# Mutating a nanobody against a glyoxalase-like protein

The target was a glyoxalase-like domain-containing protein from Actinomycetes.

Target sequence: MATRLVQVNMKARNDSALGRFWAEALGWGMDSEGPGVTNLEPVGFTYPDPAAVCIDIIARPEAKTVKNRVHLDLATTSTAHQAELVARLRKLGATLADVGQGDVPWRVMADPEGNEFCLLAPR

Starting nanobody, numbered sequentially rather than by an antibody scheme: EVQLVESGGGLVQAGGSLRLFCAASGFTVDFLIQAWLRQAPGKRREWVALIFKDGGLSYADSVKDRFTISRDNAKNTVSLQMNSLKPEDTAIYFCARYLTYIHALWGQGTQVTVSS

Backbone model:
Amino acid sequence: MATRLVQVNMKARNDSALGRFWAEALGWGMDSEGPGVTNLEPVGFTYPDPAAVCIDIIARPEAKTVKNRVHLDLATTSTAHQAELVARLRKLGATLADVGQGDVPWRVMADPEGNEFCLLAPR
Amino acid sequence: EVQLVESGGGLVQAGGSLRLFCAASGFTVDFLIQAWLRQAPGKRREWVALIFKDGGLSYADSVKDRFTISRDNAKNTVSLQMNSLKPEDTAIYFCARYLTYIHALWGQGTQVTVSS
Repeated sequence: MATRLVQVNMKARNDSALGRFWAEALGWGMDSEGPGVTNLEPVGFTYPDPAAVCIDIIARPEAKTVKNRVHLDLATTSTAHQAELVARLRKLGATLADVGQGDVPWRVMADPEGNEFCLLAPR
Repeated sequence: EVQLVESGGGLVQAGGSLRLFCAASGFTVDFLIQAWLRQAPGKRREWVALIFKDGGLSYADSVKDRFTISRDNAKNTVSLQMNSLKPEDTAIYFCARYLTYIHALWGQGTQVTVSS
């Protein structure tokens, strides 16, 4: 039997705030699973889903002091979708990041906890 | 040492063609994102053509149907065929490689000048 990836866990100082951010970024549902735990699931997800993963965001008091070694890439469906999502995520506390990539069709961003991720251009 | 070295730039008349070459050393060009970007005077360095990791191609609207990016794995090179050149194509052209979308390596650039 092969192993399956069923869930990714993220740490945040404010789990519900980061949860609202990633729910918006992914178009997923959001729910509390208890104090300091916010769960994000794709629409129609039933844990553990054989074809999908979910995200838990877990409250921790520690500040991020080093870069994460895991980087998420999100696909977008159109240039309009990408641009609209950038604007919405910036209102939720995202920043555009310049890591020397030049003016490319994807967007390197940081979430409100400082985690870098990309919004990819449509292909 | 990892390097990208561009060549093939020069002066060309509007409507003409040029082919740029990018030689890679210290890594192989397959399975990475390879790109050509350009920087006109007073402007930011902007992409013109990309090869994605899976071999898919993408072009900026301003060069679509005129420029062709290709990869020669045997020679470890990436090239840019530029046809129907216009004065607004005048720029320094840079080859780039990305590990994923964020770890760019740049060449030194090659000047392309398109006279009217």

All structures and binding effects here are model predictions, and experiments might show something different.

## Design 1: F52Y and Y98W

Binder F52, in CDR2, packed against target R123. Y98, in CDR3, lay against target Q101, V104 and W106 and hydrogen-bonded to the Q101 backbone. Following F52Y and Y98W, predicted binding was reduced.

Y52 still met R123, but W98 lost both interactions with Q101, and binder R45 lost its backbone hydrogen bond to target D103. Tryptophan lacks tyrosine's hydroxyl, which may have mattered. The starting sequence remained the working design.

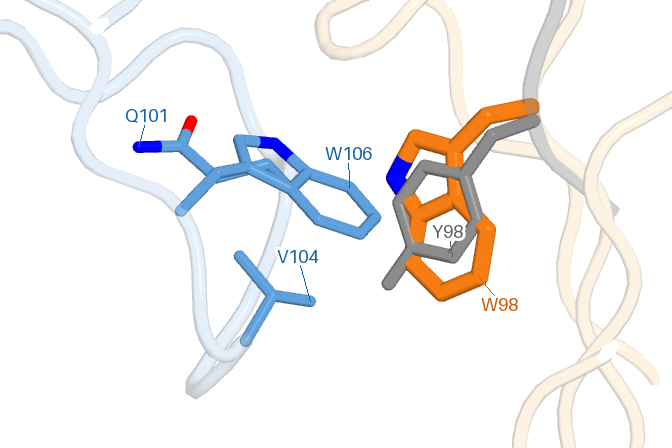
Y98W beside target Q101, V104 and W106, with the old side chain gray, the new one orange and target residues blue. Only one of the repeated predictions is pictured each time, with dashes for its possible hydrogen bonds; only those that persist from model to model count as bonds in the text.

## Design 2: F52Y and G56F

Here F52Y was paired with G56F, at a CDR2 glycine that only grazed target R123. The pair was predicted to make the binder more potent at binding the target.

F56 now packed against R123, while Y52 just brushed target P105, W106 and A121. An aromatic face suits arginine's flat, charged end, a plausible source of the gain, though neither mutation was tested alone. Both entered the working design.

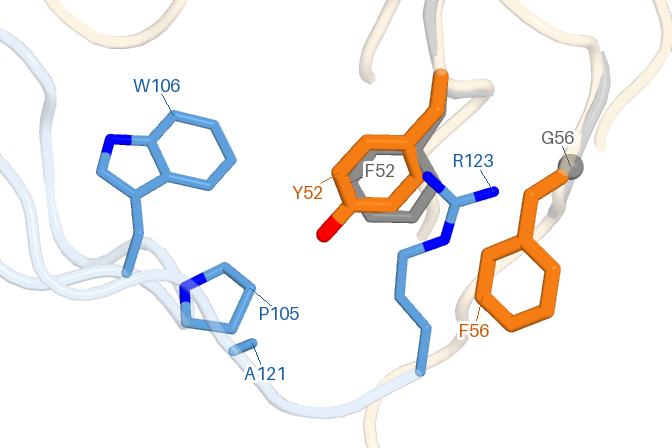
F52Y and G56F with target P105, W106, A121 and R123.

## Design 3: Y98N and T100M

Y98N replaced the tyrosine spanning target Q101, V104 and W106, and T100M a CDR3 neighbor with no consistent contact. The binder carrying both fell far short of the working design in predicted binding.

The model could not place it reliably. Asparagine was probably too small to cover tyrosine's patch, although methionine may have contributed.

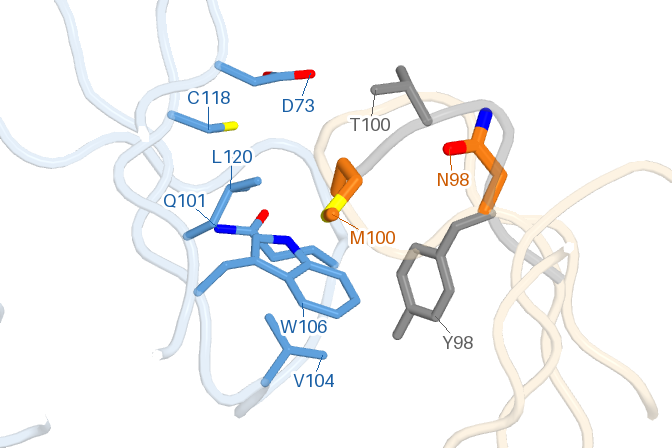
T100M and Y98N laid onto the earlier design's pose, near target D73, Q101, V104, W106, C118 and L120.

## Design 4: Y98I and Y101H

Both CDR3 tyrosines changed. Y98 bridged target Q101, V104 and W106, while Y101 rested on target D73, W106 and L120 and made a backbone hydrogen bond to that tryptophan. Against the target, the Y98I/Y101H form was predicted to perform far worse than the working design.

No dependable pose emerged, perhaps because two broad rings had given way to smaller side chains.

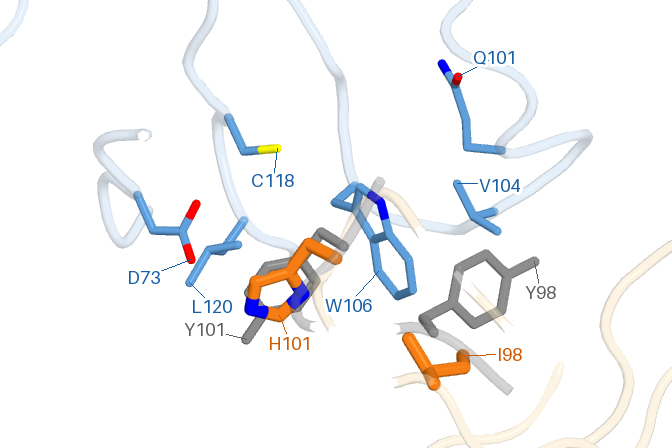
Y101H and Y98I with target D73, Q101, V104, W106, C118 and L120.

## Design 5: Y101T and I102R

Binder Y101 covered target D73, W106 and L120, and its neighbor I102 sat against target H71, V99 and V108. Following Y101T and I102R, predicted binding dropped sharply.

Again the binder's placement was uncertain. Losing the ring and putting a long, charged side chain beside two valines could each have been costly.

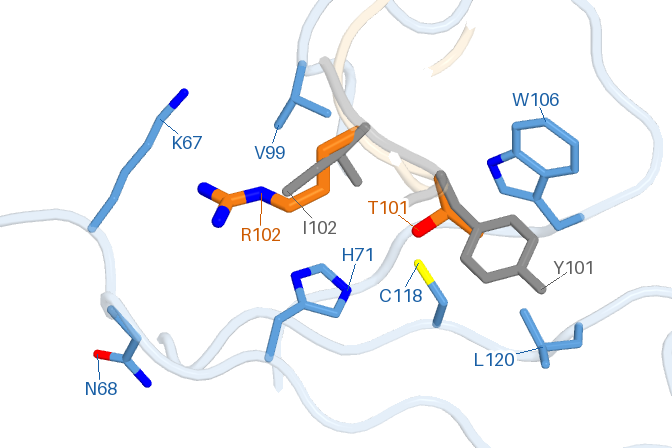
Y101T and I102R near target H71, V99, W106, C118 and L120.

## Design 6: L50F and Y52K

In CDR2, L50 packed against target P105 and W106, which Y52 touched only lightly. L50F with Y52K was predicted to leave the binder less potent than the working design.

F50 retained only P105, and K52 found no lasting partner. Binder Y98 lost target V104, and the binder's framework W106 lost target G100 and Q101. The bulkier F50 may have shifted the fit, and lysine may have been unwelcome near target R123.

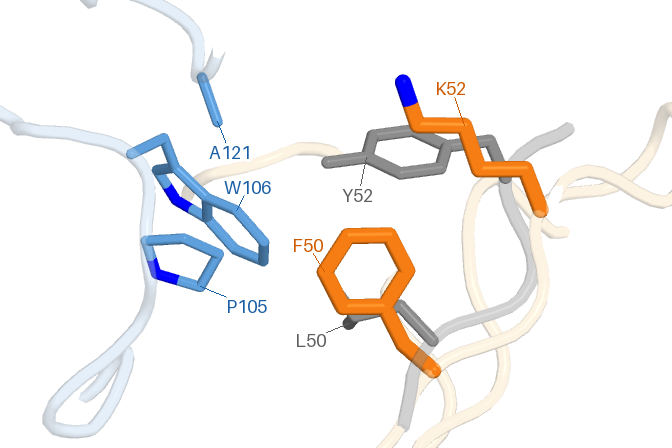
L50F and Y52K with target P105, W106 and A121.

## Design 7: A104H

Binder A104, in CDR3, made only glancing contact with target G100 and Q101. Carrying A104H, the binder outperformed the working design in predicted binding, and the mutation was kept.

H104 packed against G100 and hydrogen-bonded to its backbone, while binder W106 gave up its own bond there. Binder I33 also gained contact with target W106 as L50 lost it. With so much exchanged, the new hydrogen bond need not explain the gain.

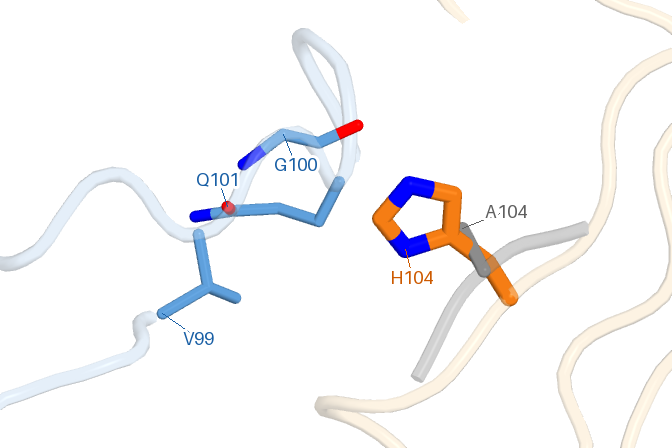
A104H beside target V99, G100 and Q101.

## Design 8: D54A and F56L

Both CDR2 residues engaged target R123, D54 through a salt bridge and F56 by packing. The D54A/F56L form was predicted to bind worse than the working design.

L56 still lay against the arginine, but A54 made no stable contact. Losing the charge pair seemed the likelier cause, though losing the ring may have added to it.

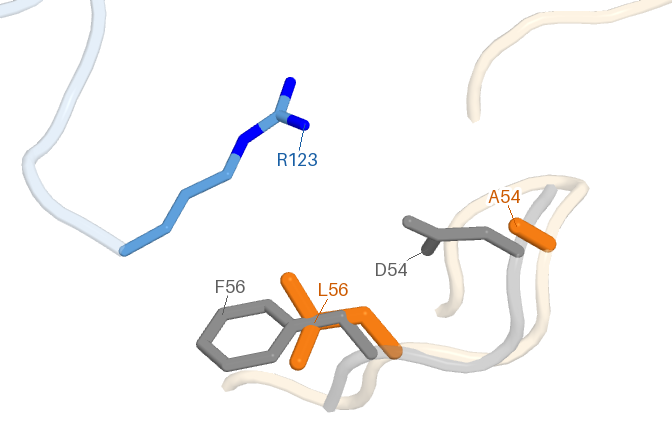
F56L and D54A beside target R123.

## Design 9: Y52K and D54N

Binder Y52 now skimmed target R123, beside the salt bridge from D54. Following Y52K and D54N, predicted binding was greatly reduced.

K52 hardly reached R123, and N54 had no persistent contact. Removing a negative charge while adding a positive one probably made CDR2 a poor partner for arginine.

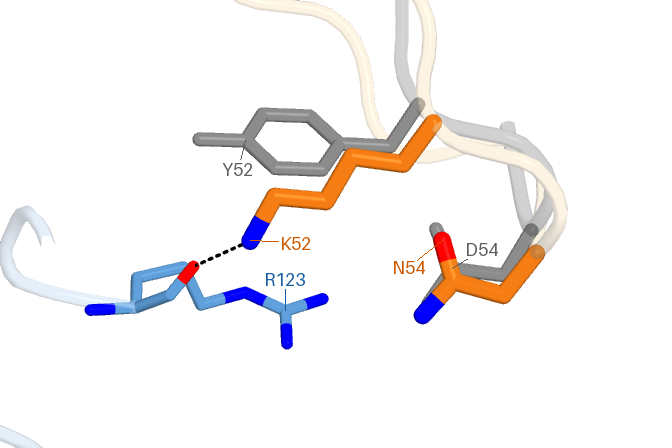
Y52K and D54N beside target R123.

## Design 10: I33Y and H104Y

Binder I33, in CDR1, leaned on target W106, and H104 packed and hydrogen-bonded at target G100. I33Y with H104Y was predicted to render the binder much less potent than the working design.

Y33 kept its contact, and Y104 hydrogen-bonded to the backbone of target V99, G100 and Q101, but binder Y98 stopped packing against Q101. The contacts did not readily explain so large a drop, though either ring could have crowded the interface.

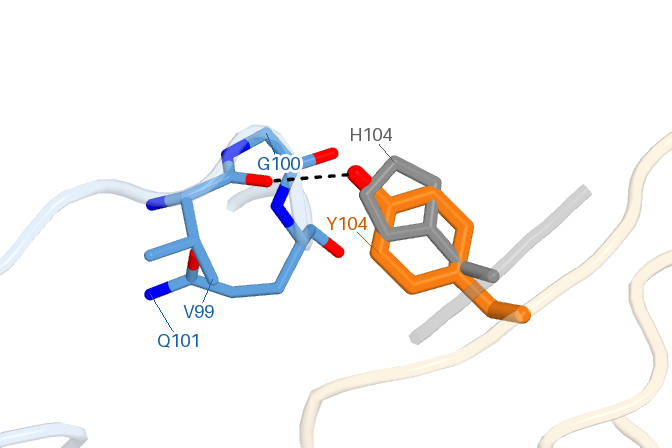
H104Y with target V99, G100 and Q101.

## Design 11: L50Y and Y101G

Binder L50 rested on target P105, and Y101 on target D73, W106 and L120. The binder carrying L50Y and Y101G badly underperformed the working design in predicted binding.

Its pose was unresolved. Glycine removed the ring and probably loosened CDR3, while the added bulk at 50 may also have hurt.

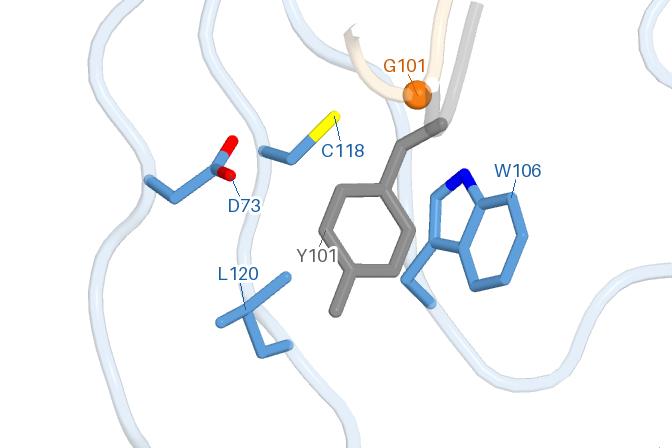
Y101G with target D73, W106, C118 and L120.

## Design 12: I33S and Y101L

Binder I33 and Y101 both met target W106, with Y101 also reaching D73 and L120. Against the target, the I33S/Y101L form was expected to fare far worse than the working design.

The model settled on no trustworthy pose. Hydrophobicity alone may not have sufficed at 101, although serine also removed nonpolar surface at 33.

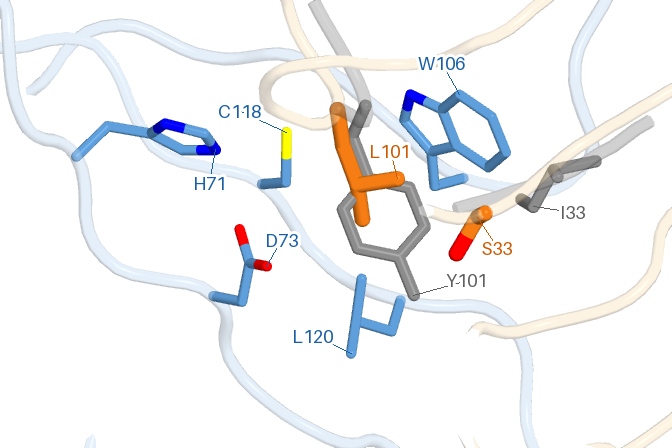
Y101L and I33S with target H71, D73, W106, C118 and L120.

## Design 13: Y101W

This time the tyrosine over target D73, W106 and L120 changed alone. Following Y101W, predicted binding was essentially unaltered, and the working design kept tyrosine.

W101 preserved the backbone hydrogen bond to target W106, packed against W106, C118 and L120, and hydrogen-bonded to D73. Since every smaller replacement had accompanied a lost pose, the site appeared to favor a large aromatic ring.

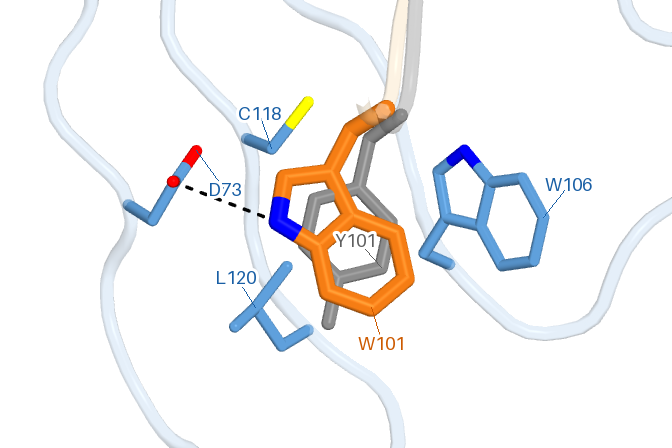
Y101W with target D73, W106, C118 and L120.

## Design 14: I102A

I102A trimmed the side chain touching target H71, V99 and V108. It was predicted to leave the binder about as potent as the working design, and was not adopted at this point.

A102 retained only V108. However, binder Y101 gained target C118, H104 gained target Q101, and binder W106 recovered its hydrogen bond to target G100, possibly offsetting the loss.

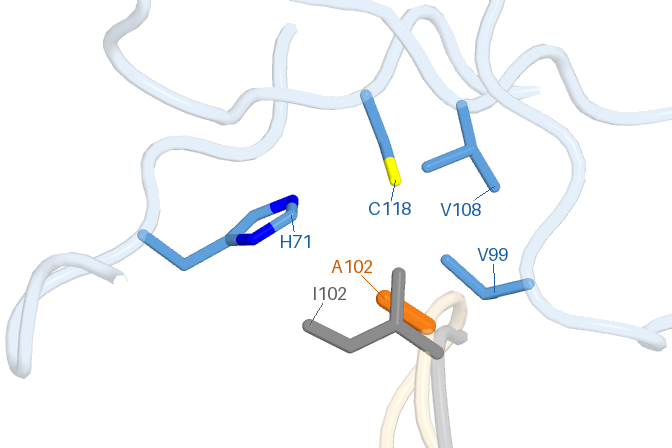
I102A with target H71, V99, V108 and C118.

## Design 15: I102A and H104V

The same trimming beside target H71, V99 and V108 was combined with H104V, replacing the histidine bonded to target G100. This binder surpassed the working design in predicted binding, and both mutations were carried forward.

A102 again touched V108, binder Y101 reached target C118, and binder W106 bonded to G100, though it stopped packing on target Q101. Binder V104 only brushed G100 and Q101. Because I102A alone had been neutral, valine apparently made the difference in this background, for reasons the contacts left unclear.

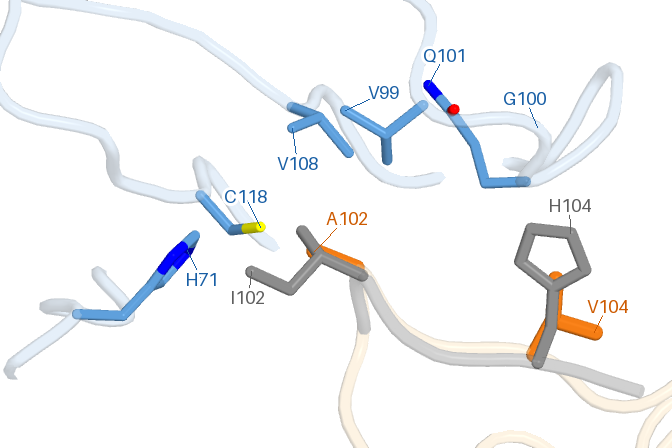
I102A and H104V with target H71, V99, G100, Q101, V108 and C118.

## Design 16: L50Q and A102V

Binder L50 packed against target P105, and A102 against target V108. The L50Q/A102V form was predicted to perform far worse than the working design.

Q50 only grazed target P105 and W106. V102 added target V99, while binder Y101 lost target C118. Since the larger isoleucine had been tolerated at 102, polar glutamine at a nonpolar contact was the stronger suspect.

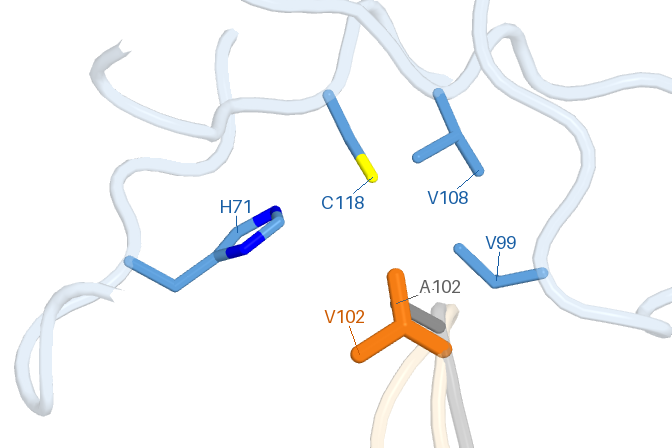
A102V with target H71, V99, V108 and C118.

## Design 17: D54E and Y98W

Binder D54 paired with target R123, and Y98 held target Q101, V104 and W106. Following D54E and Y98W, predicted binding fell steeply, so the working design stood.

E54 maintained the salt bridge, but W98 lost Q101, as in design 1, and binder A102 lost target V108. That repetition pointed toward tryptophan, without clearing the longer glutamate.

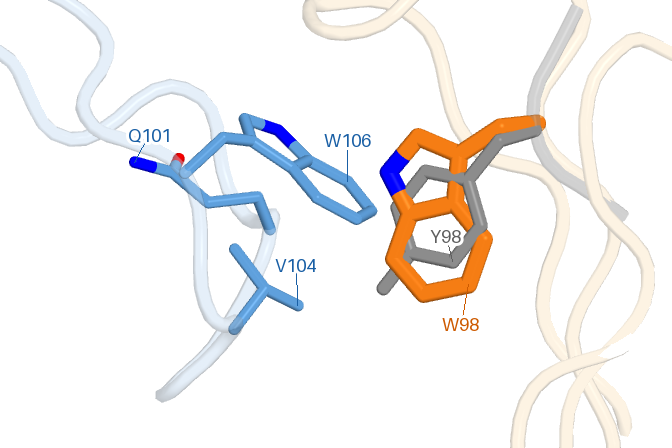
Y98W with target Q101, V104 and W106.

## The nanobody with F52Y, G56F, I102A and A104V

Design 15 was the best overall, with a confidently modelled interface and far better predicted binding than the starting nanobody.

Final sequence: EVQLVESGGGLVQAGGSLRLFCAASGFTVDFLIQAWLRQAPGKRREWVALIYKDGFLSYADSVKDRFTISRDNAKNTVSLQMNSLKPEDTAIYFCARYLTYAHVLWGQGTQVTVSS

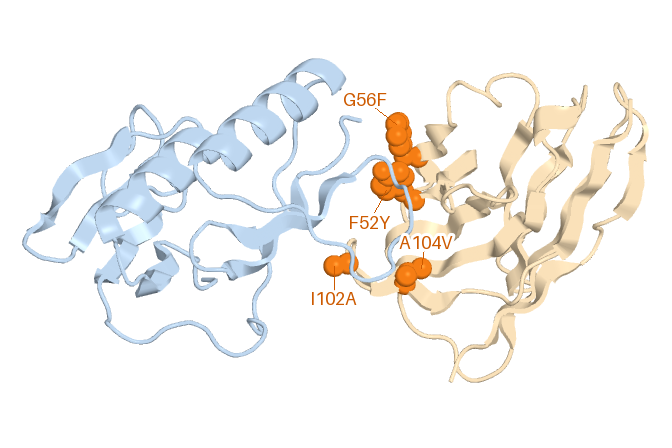
The whole final complex, with the target pale blue, the binder pale orange and side chains that differ from the start as orange spheres.

## What the predictions favored

The predictions favored two aromatic anchors in CDR3: tyrosine at 98, bonded to the target Q101 backbone, and tyrosine or tryptophan at 101, over target W106, C118 and L120. Around target R123, they favored aspartate at 54 flanked by aromatic rings at 52 and 56. Moderately sized nonpolar residues suited 33 and 50, against target W106 and P105. Alanine sufficed at 102 and worked best with valine at 104.

The framework, never mutated, also carried the interface. Binder R44 formed a salt bridge with target D103, R45 and W47 made backbone hydrogen bonds to it, and binder W106 bonded to target G100.

The predictions argued against replacing Y98, shrinking 101, neutralizing 54, placing lysine at 52, or putting aromatic or polar residues at 50, although these lessons came from paired mutations. Extra hydrogen bonds or contacts did not by themselves ensure better predicted binding.